A binder for this FeoA family protein has to fit a chemically mixed site. Hydrophobic side chains on helices and strands lie close to charged ones, and a strand offers backbone groups for hydrogen bonding. The problem is to cover the oily parts without leaving polar groups buried and unpaired.

Target sequence: MTARICLGDTPCGFCGTIAAITVDGAHNGIPPAEIERRLLELGFVEGARVEVLHEGPVGKDPIAVRVDNATIALRRREAMSILVV

Starting nanobody: QVQLVESVGGLVQPGDSLRLSCAASGPTVRILAMAWFRQVPGKEREFVSHILLGSFTEYADSVEGRFTISRDSAKRTVYLQMNTLAPEDTAAYYCAANYPLDDLVIVKLEFNSWGQGTLVTVSS

The predicted pose of the binder on its target:
Amino acid sequence: MTARICLGDTPCGFCGTIAAITVDGAHNGIPPAEIERRLLELGFVEGARVEVLHEGPVGKDPIAVRVDNATIALRRREAMSILVV
Amino acid sequence: QVQLVESVGGLVQPGDSLRLSCAASGPTVRILAMAWFRQVPGKEREFVSHILLGSFTEYADSVEGRFTISRDSAKRTVYLQMNTLAPEDTAAYYCAANYPLDDLVIVKLEFNSWGQGTLVTVSS
Repeated sequence: MTARICLGDTPCGFCGTIAAITVDGAHNGIPPAEIERRLLELGFVEGARVEVLHEGPVGKDPIAVRVDNATIALRRREAMSILVV
Repeated sequence: QVQLVESVGGLVQPGDSLRLSCAASGPTVRILAMAWFRQVPGKEREFVSHILLGSFTEYADSVEGRFTISRDSAKRTVYLQMNTLAPEDTAAYYCAANYPLDDLVIVKLEFNSWGQGTLVTVSS
């Protein structure tokens, strides 16, 4: 069984596959359903491959990730909603 | 409503150097990427260089080794140092930026703000 980890806890250079999207609360007053919708719309879906390409200079945040054919910037806090293997 | 203002370009000779700057103004927002593009009349706008997340740089093959992109985060300003200019570098140069539109930082890294452009002419 492959252990699942949060994308928000992964180092630059990580490559993996999305296992689930689990949004457990509002972020900055934005409801969980809206956060999930945005992630799904950008290609963060079960089975998609992700690669952490680069991280910001302060606190290793935000990160730039490749998902499908798109490069997405997101904070590690939001990336905690993305479970990977 | 981030507004981008490029410095005045110029007319220079082959082999000269020129430095462009682009300052972002408007509401306090996090700038995630800044870039330079250029366009020769009658041709498609082409990528010159970008700086992502404040530190990761890439260059078009035609300018690599001659142009350098840098930033001053305190002033929300990006620079393009253009060395060894040639007539083929004559173009309108455009600054571009990517920033999130609300408090949730989940964004595709695409440019959502553009400057008006500044003309650089390298005499032949």

Numbering runs sequentially along each chain, not by an antibody scheme, and mutations are always in the binder. All structures and binding changes here are computed predictions, not measurements.

Initially, binder CDR2 lies around the target's His54, while CDR3 reaches a helix and forms backbone hydrogen bonds with the target's Thr71, Ala73 and Arg75. Each design is made from the running best and compared with it.

Design 1 makes Leu53Asp in CDR2. The leucine nestles among the target's His54, Glu55, Pro62, Ile63 and Ala64. Where is this variant predicted to land relative to the running best?

Result: Far below it. The binder cannot be placed reliably. Aspartate probably suits this largely nonpolar patch poorly, and its charge could repel the target's Glu55.

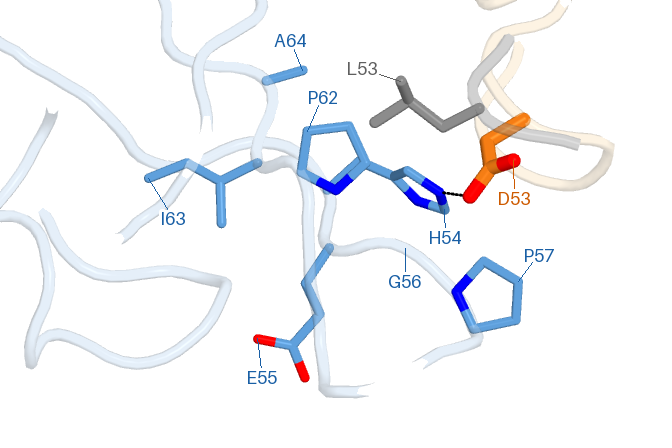
Leu53Asp beside target His54, Glu55, Pro62, Ile63 and Ala64, with the old side chain gray, the new one orange and target residues blue. The close-ups each come from a single predicted structure, whose polar contacts are dashed; a bond that most other predictions lack is treated as absent in the text.

Design 2 makes Ser55Asn in CDR2, where the serine hydrogen-bonds to the target's His54. Is this predicted to harm or help the complex?

Result: Neither; it is roughly neutral and is not kept. Asparagine makes no consistent target contact, suggesting that the hydrogen bond contributes little.

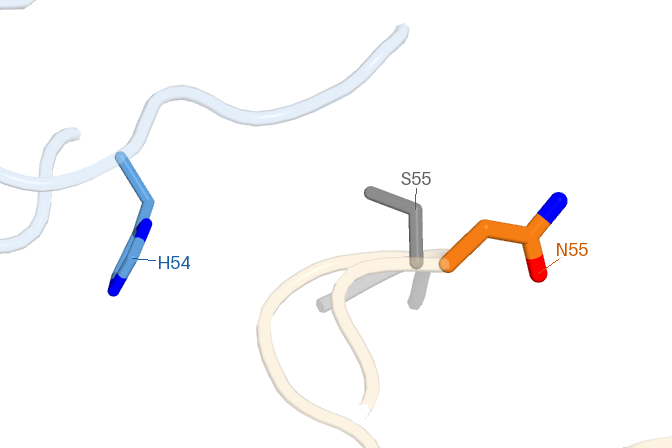
Ser55Asn beside target His54.

Design 3 combines Leu53Gln with Ile106Tyr. Leu53 occupies the patch around the target's Pro62, and Ile106 in CDR3 touches the target's Leu39 and Glu78. Might this variant be expected to bind more poorly?

Result: Yes, much poorer binding is expected, and no dependable arrangement emerges. Glutamine may be too polar or tyrosine too bulky, but their effects cannot be separated.

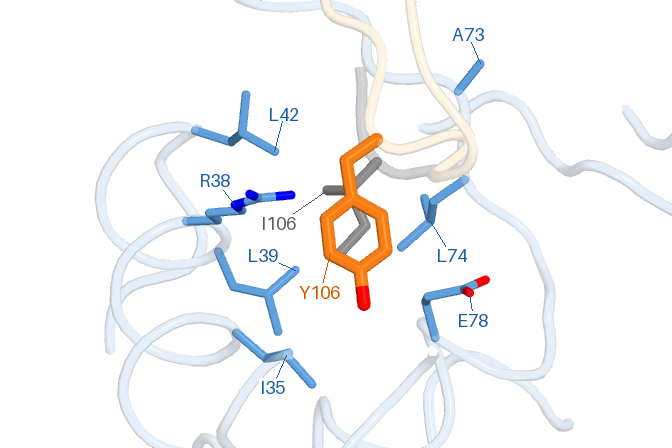
Ile106Tyr among target Arg38, Leu39, Leu42, Leu74 and Glu78.

Design 4 pairs Ser55Thr with Phe56Leu in CDR2. Both original residues meet the target's His54, serine by a hydrogen bond and phenylalanine by packing. How should this variant rank in predicted binding?

Result: Level with the running best, which stays. Threonine retains the hydrogen bond and also touches the target's Pro57, while leucine still rests against His54. Largely preserved contacts may explain the tie.

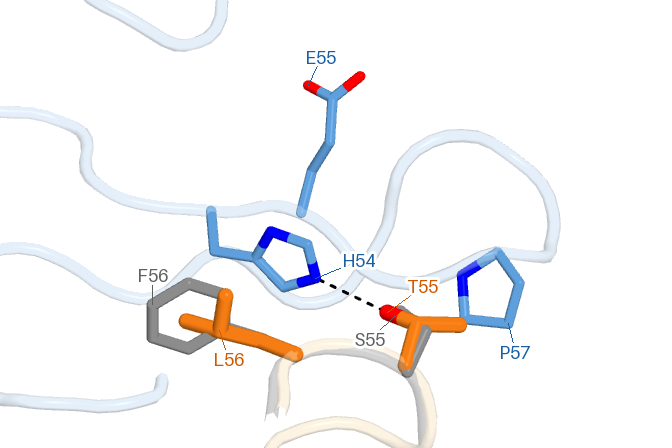
Ser55Thr and Phe56Leu near target His54, Glu55 and Pro57.

Design 5 makes Phe56His alone, changing the ring that leans on the target's His54. Does it cost us any predicted binding?

Result: No, it gains, and this design becomes the running best. Histidine touches the same target residue, so the contacts do not explain the gain. A smaller, more polar ring may suit this spot.

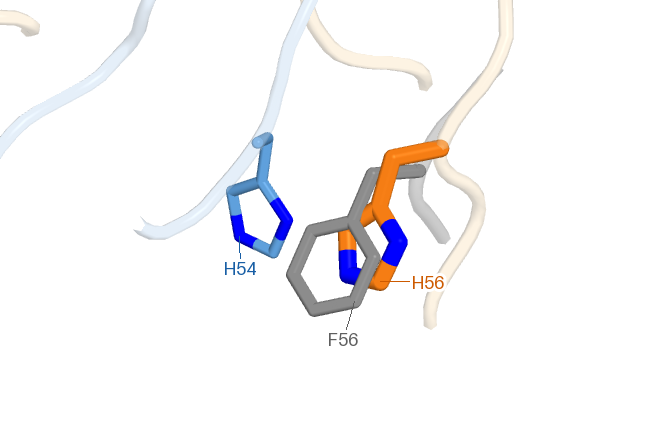
Phe56His beside target His54.

Design 6 makes Leu104Phe in CDR3. The leucine sits between the target's Ile30, Arg38 and Glu78. Where does this variant land in the predicted ranking?

Result: Far below the running best, with the binder's position uncertain. Both side chains are hydrophobic, so the likelier problem is fitting a broad, rigid ring into leucine's space.

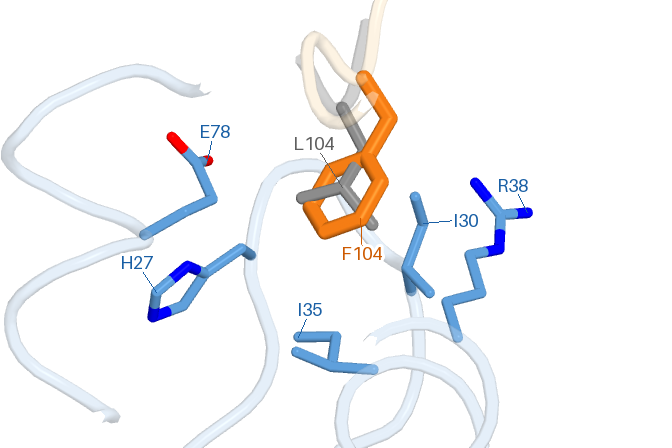
Leu104Phe among target Ile30, Ile35, Arg38 and Glu78.

Design 7 combines Leu53Ala with Lys108Val. Leu53 covers the target's Pro62 and its neighbours, while Lys108 in CDR3 lies against the target's Ile72. Is the pair expected to be harmful or helpful?

Result: Very harmful, and the complex cannot be modelled with confidence. Both replacements are shorter and could leave gaps, though neither can be blamed individually.

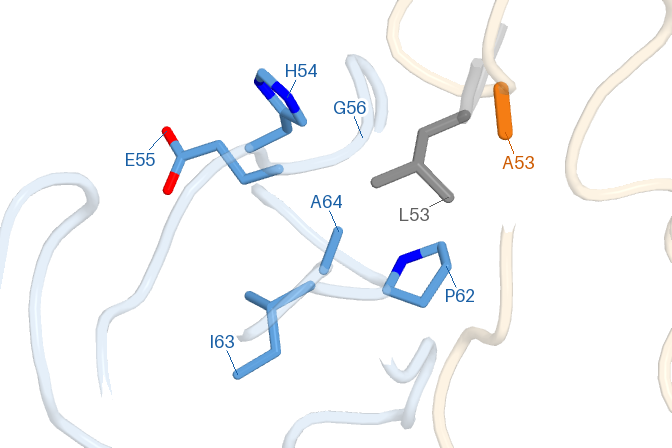
Leu53Ala, with the variant laid onto the earlier design's pose, near target His54, Pro62, Ile63 and Ala64.

Design 8 pairs Asp103Ser with Ile106Leu in CDR3. Asp103 touches the target's Asn28 and shares a backbone hydrogen bond with it; Ile106 meets the target's Leu39 and Glu78. Should we expect poorer binding?

Result: No; it is predicted to bind better, and both mutations join the running best. Serine preserves the Asn28 contacts. Leu106 now lies against the target's Arg38, Leu39, Leu42 and Leu74. Leucine branches farther from the backbone than isoleucine, which may help it reach this hydrophobic pocket, but removing aspartate's charge could also contribute.

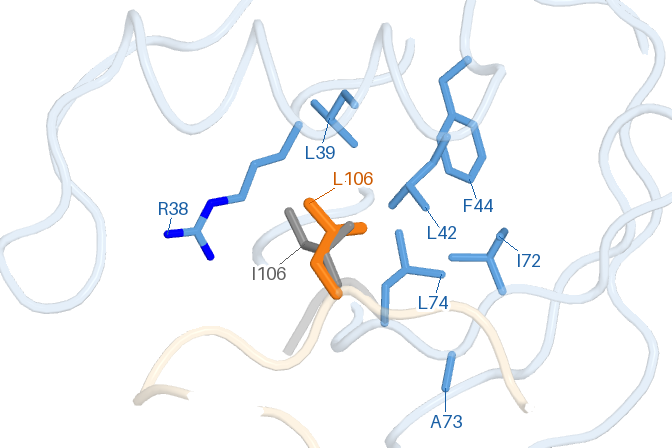
Ile106Leu among target Arg38, Leu39, Leu42 and Leu74.

Design 9 combines His56Leu with Ser103Asp, a return to the original aspartate. His56 rests on the target's His54, and Ser103 has contact and a backbone hydrogen bond with the target's Asn28. How should its predicted binding be ranked?

Result: Below the running best. The old contacts survive, and binder Leu56 and Ser55 each gain a hydrogen bond to the target's His54, Leu56 through backbone. Contacts therefore do not account for the decline, and either mutation could be responsible.

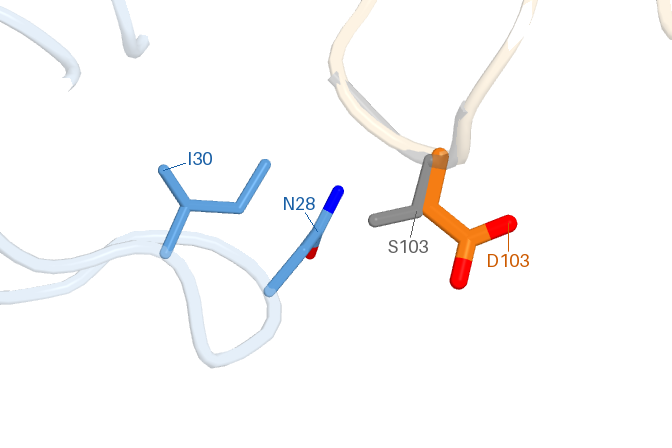
Ser103Asp beside target Asn28 and Ile30.

Design 10 makes Leu104Phe, now with His56, Ser103 and Leu106 in place. The leucine still meets the target's Ile30, Arg38 and Glu78. Is there a predicted cost in binding?

Result: Yes, a large one. Phenylalanine keeps those neighbours and adds the target's Ile35, but binder Ser103 loses its packing against the target's Asn28. The ring may find room only by disturbing the loop beside it.

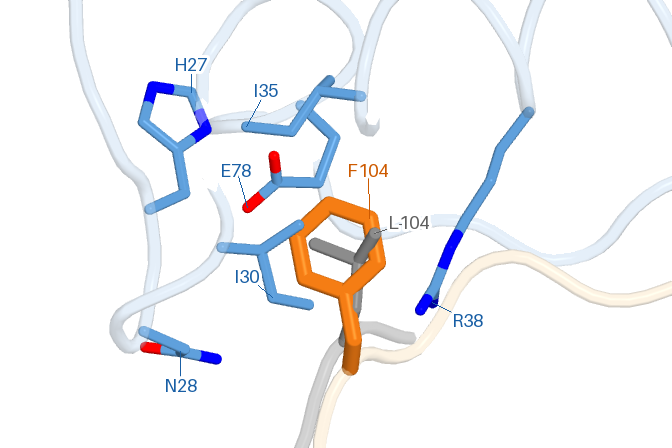
Leu104Phe among target Asn28, Ile30, Ile35, Arg38 and Glu78.

Design 11 pairs Ser55Asn with Leu104Tyr. In the running best, Ser55 hydrogen-bonds to the backbone of the target's Glu55 and touches its Pro57; Leu104 lies between the target's Ile30, Arg38 and Glu78. Where is this variant expected to land?

Result: Far below the running best, without a trustworthy docking position. Tyrosine is the likelier cause, since Ser55Asn alone was neutral in an earlier background and another ring at 104 fared badly.

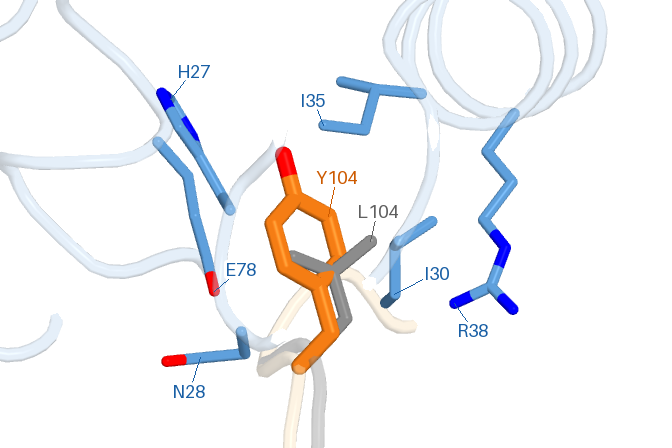
Leu104Tyr among target Ile30, Ile35, Arg38 and Glu78.

Design 12 combines His56Leu with Ser103Ile, replacing residues that contact the target's His54 and Asn28, respectively. Do the predictions make this harmful or helpful?

Result: Severely harmful; how the chains meet is left unresolved. Design 9 also carried Leu56 and fell less far, which suggests that branched, hydrophobic isoleucine suits position 103 less well than aspartate does.

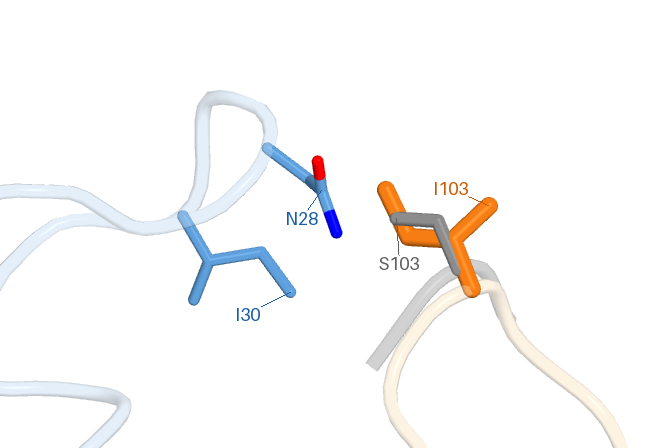
Ser103Ile near target Asn28 and Ile30.

Design 13 makes Asp102Glu in CDR3, where the aspartate forms a salt bridge with the target's Arg38. Might binding be expected to weaken?

Result: Yes, it is predicted to weaken greatly. Glutamate keeps the salt bridge, but binder Ser103 loses both its hydrogen bond and its packing with the target's Asn28. The extra methylene may shift the loop as the charges pair, so conserving charge is not enough.

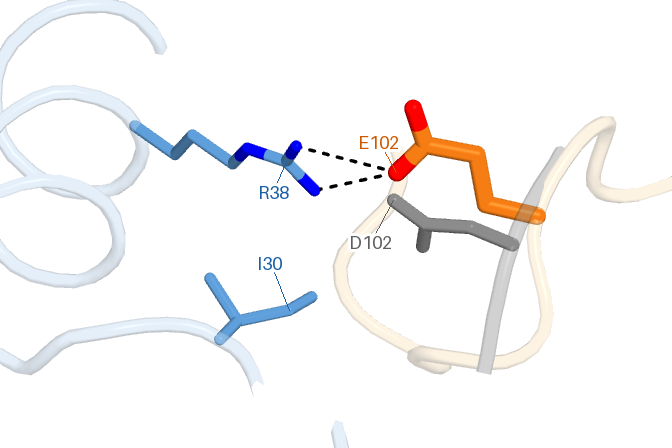
Asp102Glu beside target Ile30 and Arg38.

Design 14 makes His56Tyr, exchanging the ring that rests against the target's His54. How should it rank against the running best in predicted binding?

Result: Below it. Tyrosine still touches His54, so the contacts offer no explanation. Since histidine also outranks phenylalanine, the smaller ring may simply fit better.

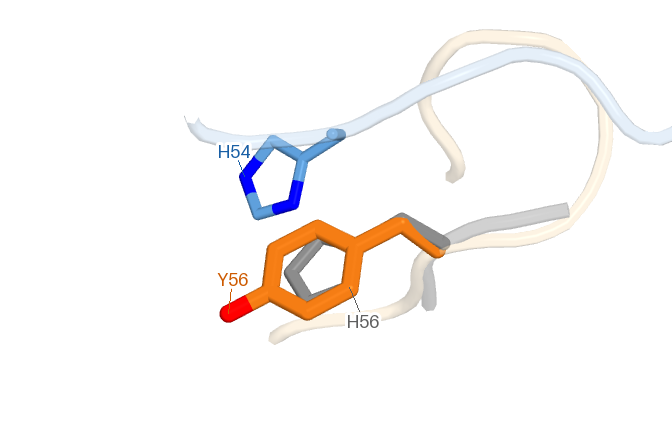
His56Tyr beside target His54.

Design 15 pairs Asp102Ser with Val105Tyr in CDR3. Asp102 makes the salt bridge to the target's Arg38. Val105 touches the target's Leu74 and Arg75, bonding backbone to backbone with the latter. Does the pair cost any predicted binding?

Result: Yes, a great deal. Serine offers Arg38 only a hydrogen bond. Tyrosine adds contact with the target's Pro62 and trades the Arg75 backbone bond for one to the target's Glu78. Binder Leu106 swaps the target's Leu42 for Glu78, which binder Leu104 leaves. The loop appears to reseat, and either mutation could drive the loss, even though binder Arg30 is no longer close to the like-charged Arg75.

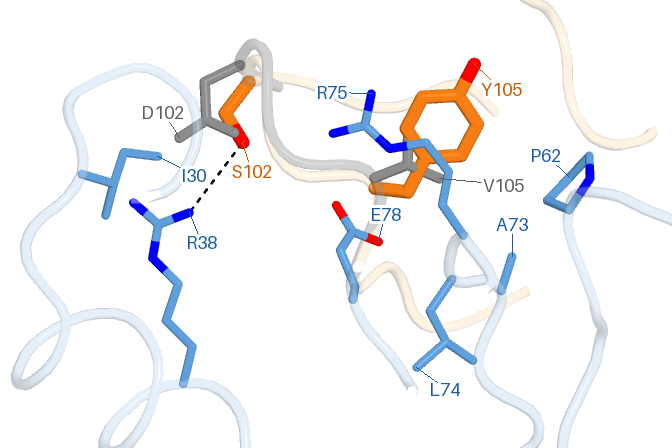
Val105Tyr and Asp102Ser near target Arg38, Pro62, Leu74, Arg75 and Glu78.

Design 16 combines Ser103Gln with Lys108Trp. Ser103 contacts the target's Asn28, and Lys108 now lies along the target's Leu42 and Ile72. Where do the predictions place this variant?

Result: Far below the running best, with no convincing fit to the target. Both side chains grow, so crowding at either position is plausible.

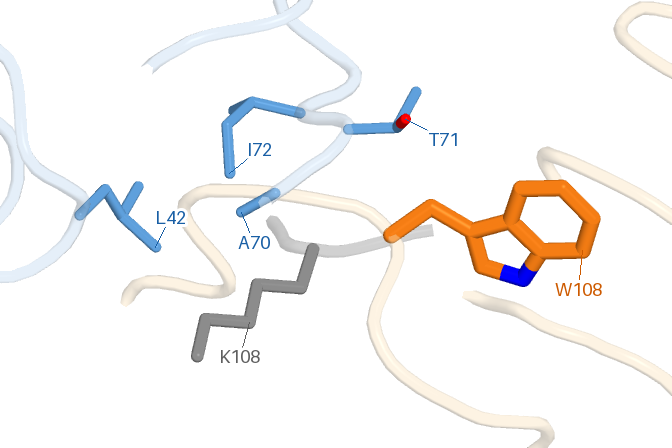
Lys108Trp, with the variant laid onto the earlier design's pose, near target Leu42, Thr71 and Ile72.

Design 17 pairs Leu101Pro with Ser103Gly in CDR3. Leu101 has no lasting target contact, while Ser103 touches the target's Asn28 and shares a backbone hydrogen bond with it. Is this predicted to be harmful or helpful?

Result: Helpful, and both mutations enter the running best. Proline likewise makes no consistent contact, glycine only grazes Asn28, and binder Leu106 loses touch with the target's Arg38. The gain is not explained by contacts. Proline restricts the backbone and glycine permits unusual turns, so together they may favor the loop's bound shape.

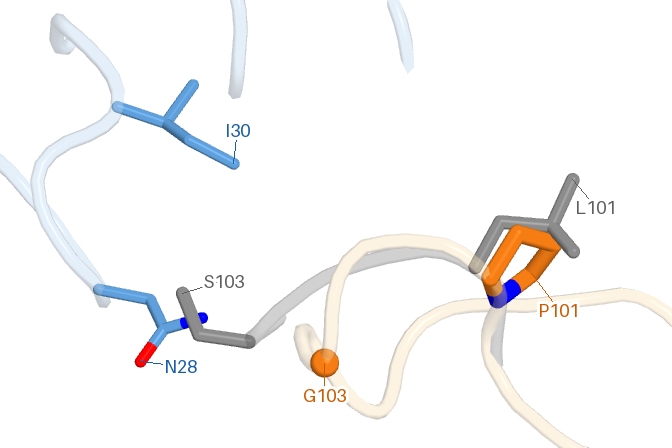
Ser103Gly and Leu101Pro near target Asn28 and Ile30.

Design 17 is the overall best, carrying Phe56His, Leu101Pro, Asp103Gly and Ile106Leu relative to the start. It is predicted to bind far better than the starting nanobody, with a confidently modelled interface.

Final sequence: QVQLVESVGGLVQPGDSLRLSCAASGPTVRILAMAWFRQVPGKEREFVSHILLGSHTEYADSVEGRFTISRDSAKRTVYLQMNTLAPEDTAAYYCAANYPPDGLVLVKLEFNSWGQGTLVTVSS

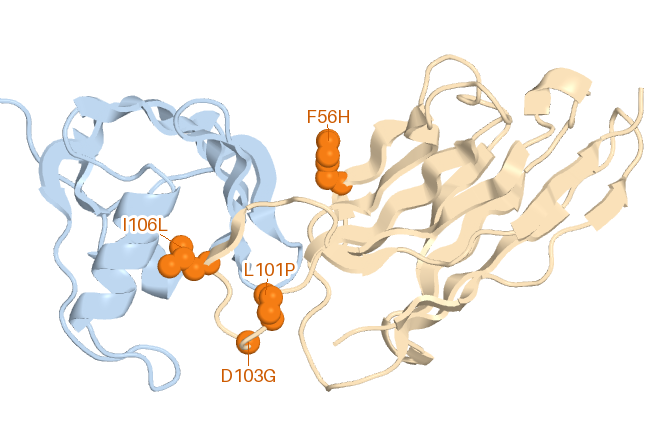
The whole final complex, with the target pale blue, the binder pale orange and side chains that differ from the start as orange spheres.

For this target, the predictions favor a CDR3 that runs along the strand, with binder Val105, Val107 and Leu109 making backbone hydrogen bonds to the target's Arg75, Ala73 and Thr71. Aliphatic side chains supply much of the packing: binder Leu104 against the target's Ile30 and Glu78, and Leu106 against its Leu39, Leu42 and Leu74. Binder Lys108 lies along the target's Leu42 and Ile72, probably using its hydrocarbon stem. Aspartate at 102 appears to have both the charge and the length to suit the target's Arg38. Proline at 101 and glycine at 103 are favored as a pair.

In CDR2, the predictions favor keeping Leu53 against the target's Pro62, Ile63 and Ala64, and placing histidine at 56 beside the target's His54. Position 55 seems more tolerant.

The predictions argue against aspartate at 53, glutamate at 102, tyrosine at 56 and aromatic rings at 104. Polar or tiny replacements at 53, larger residues at 103, tyrosine at 105 or 106 and substitutions at 108 also warrant caution, although these appear only in paired mutations. Throughout, side chains that fit the loop's shape seem to matter more than added contacts.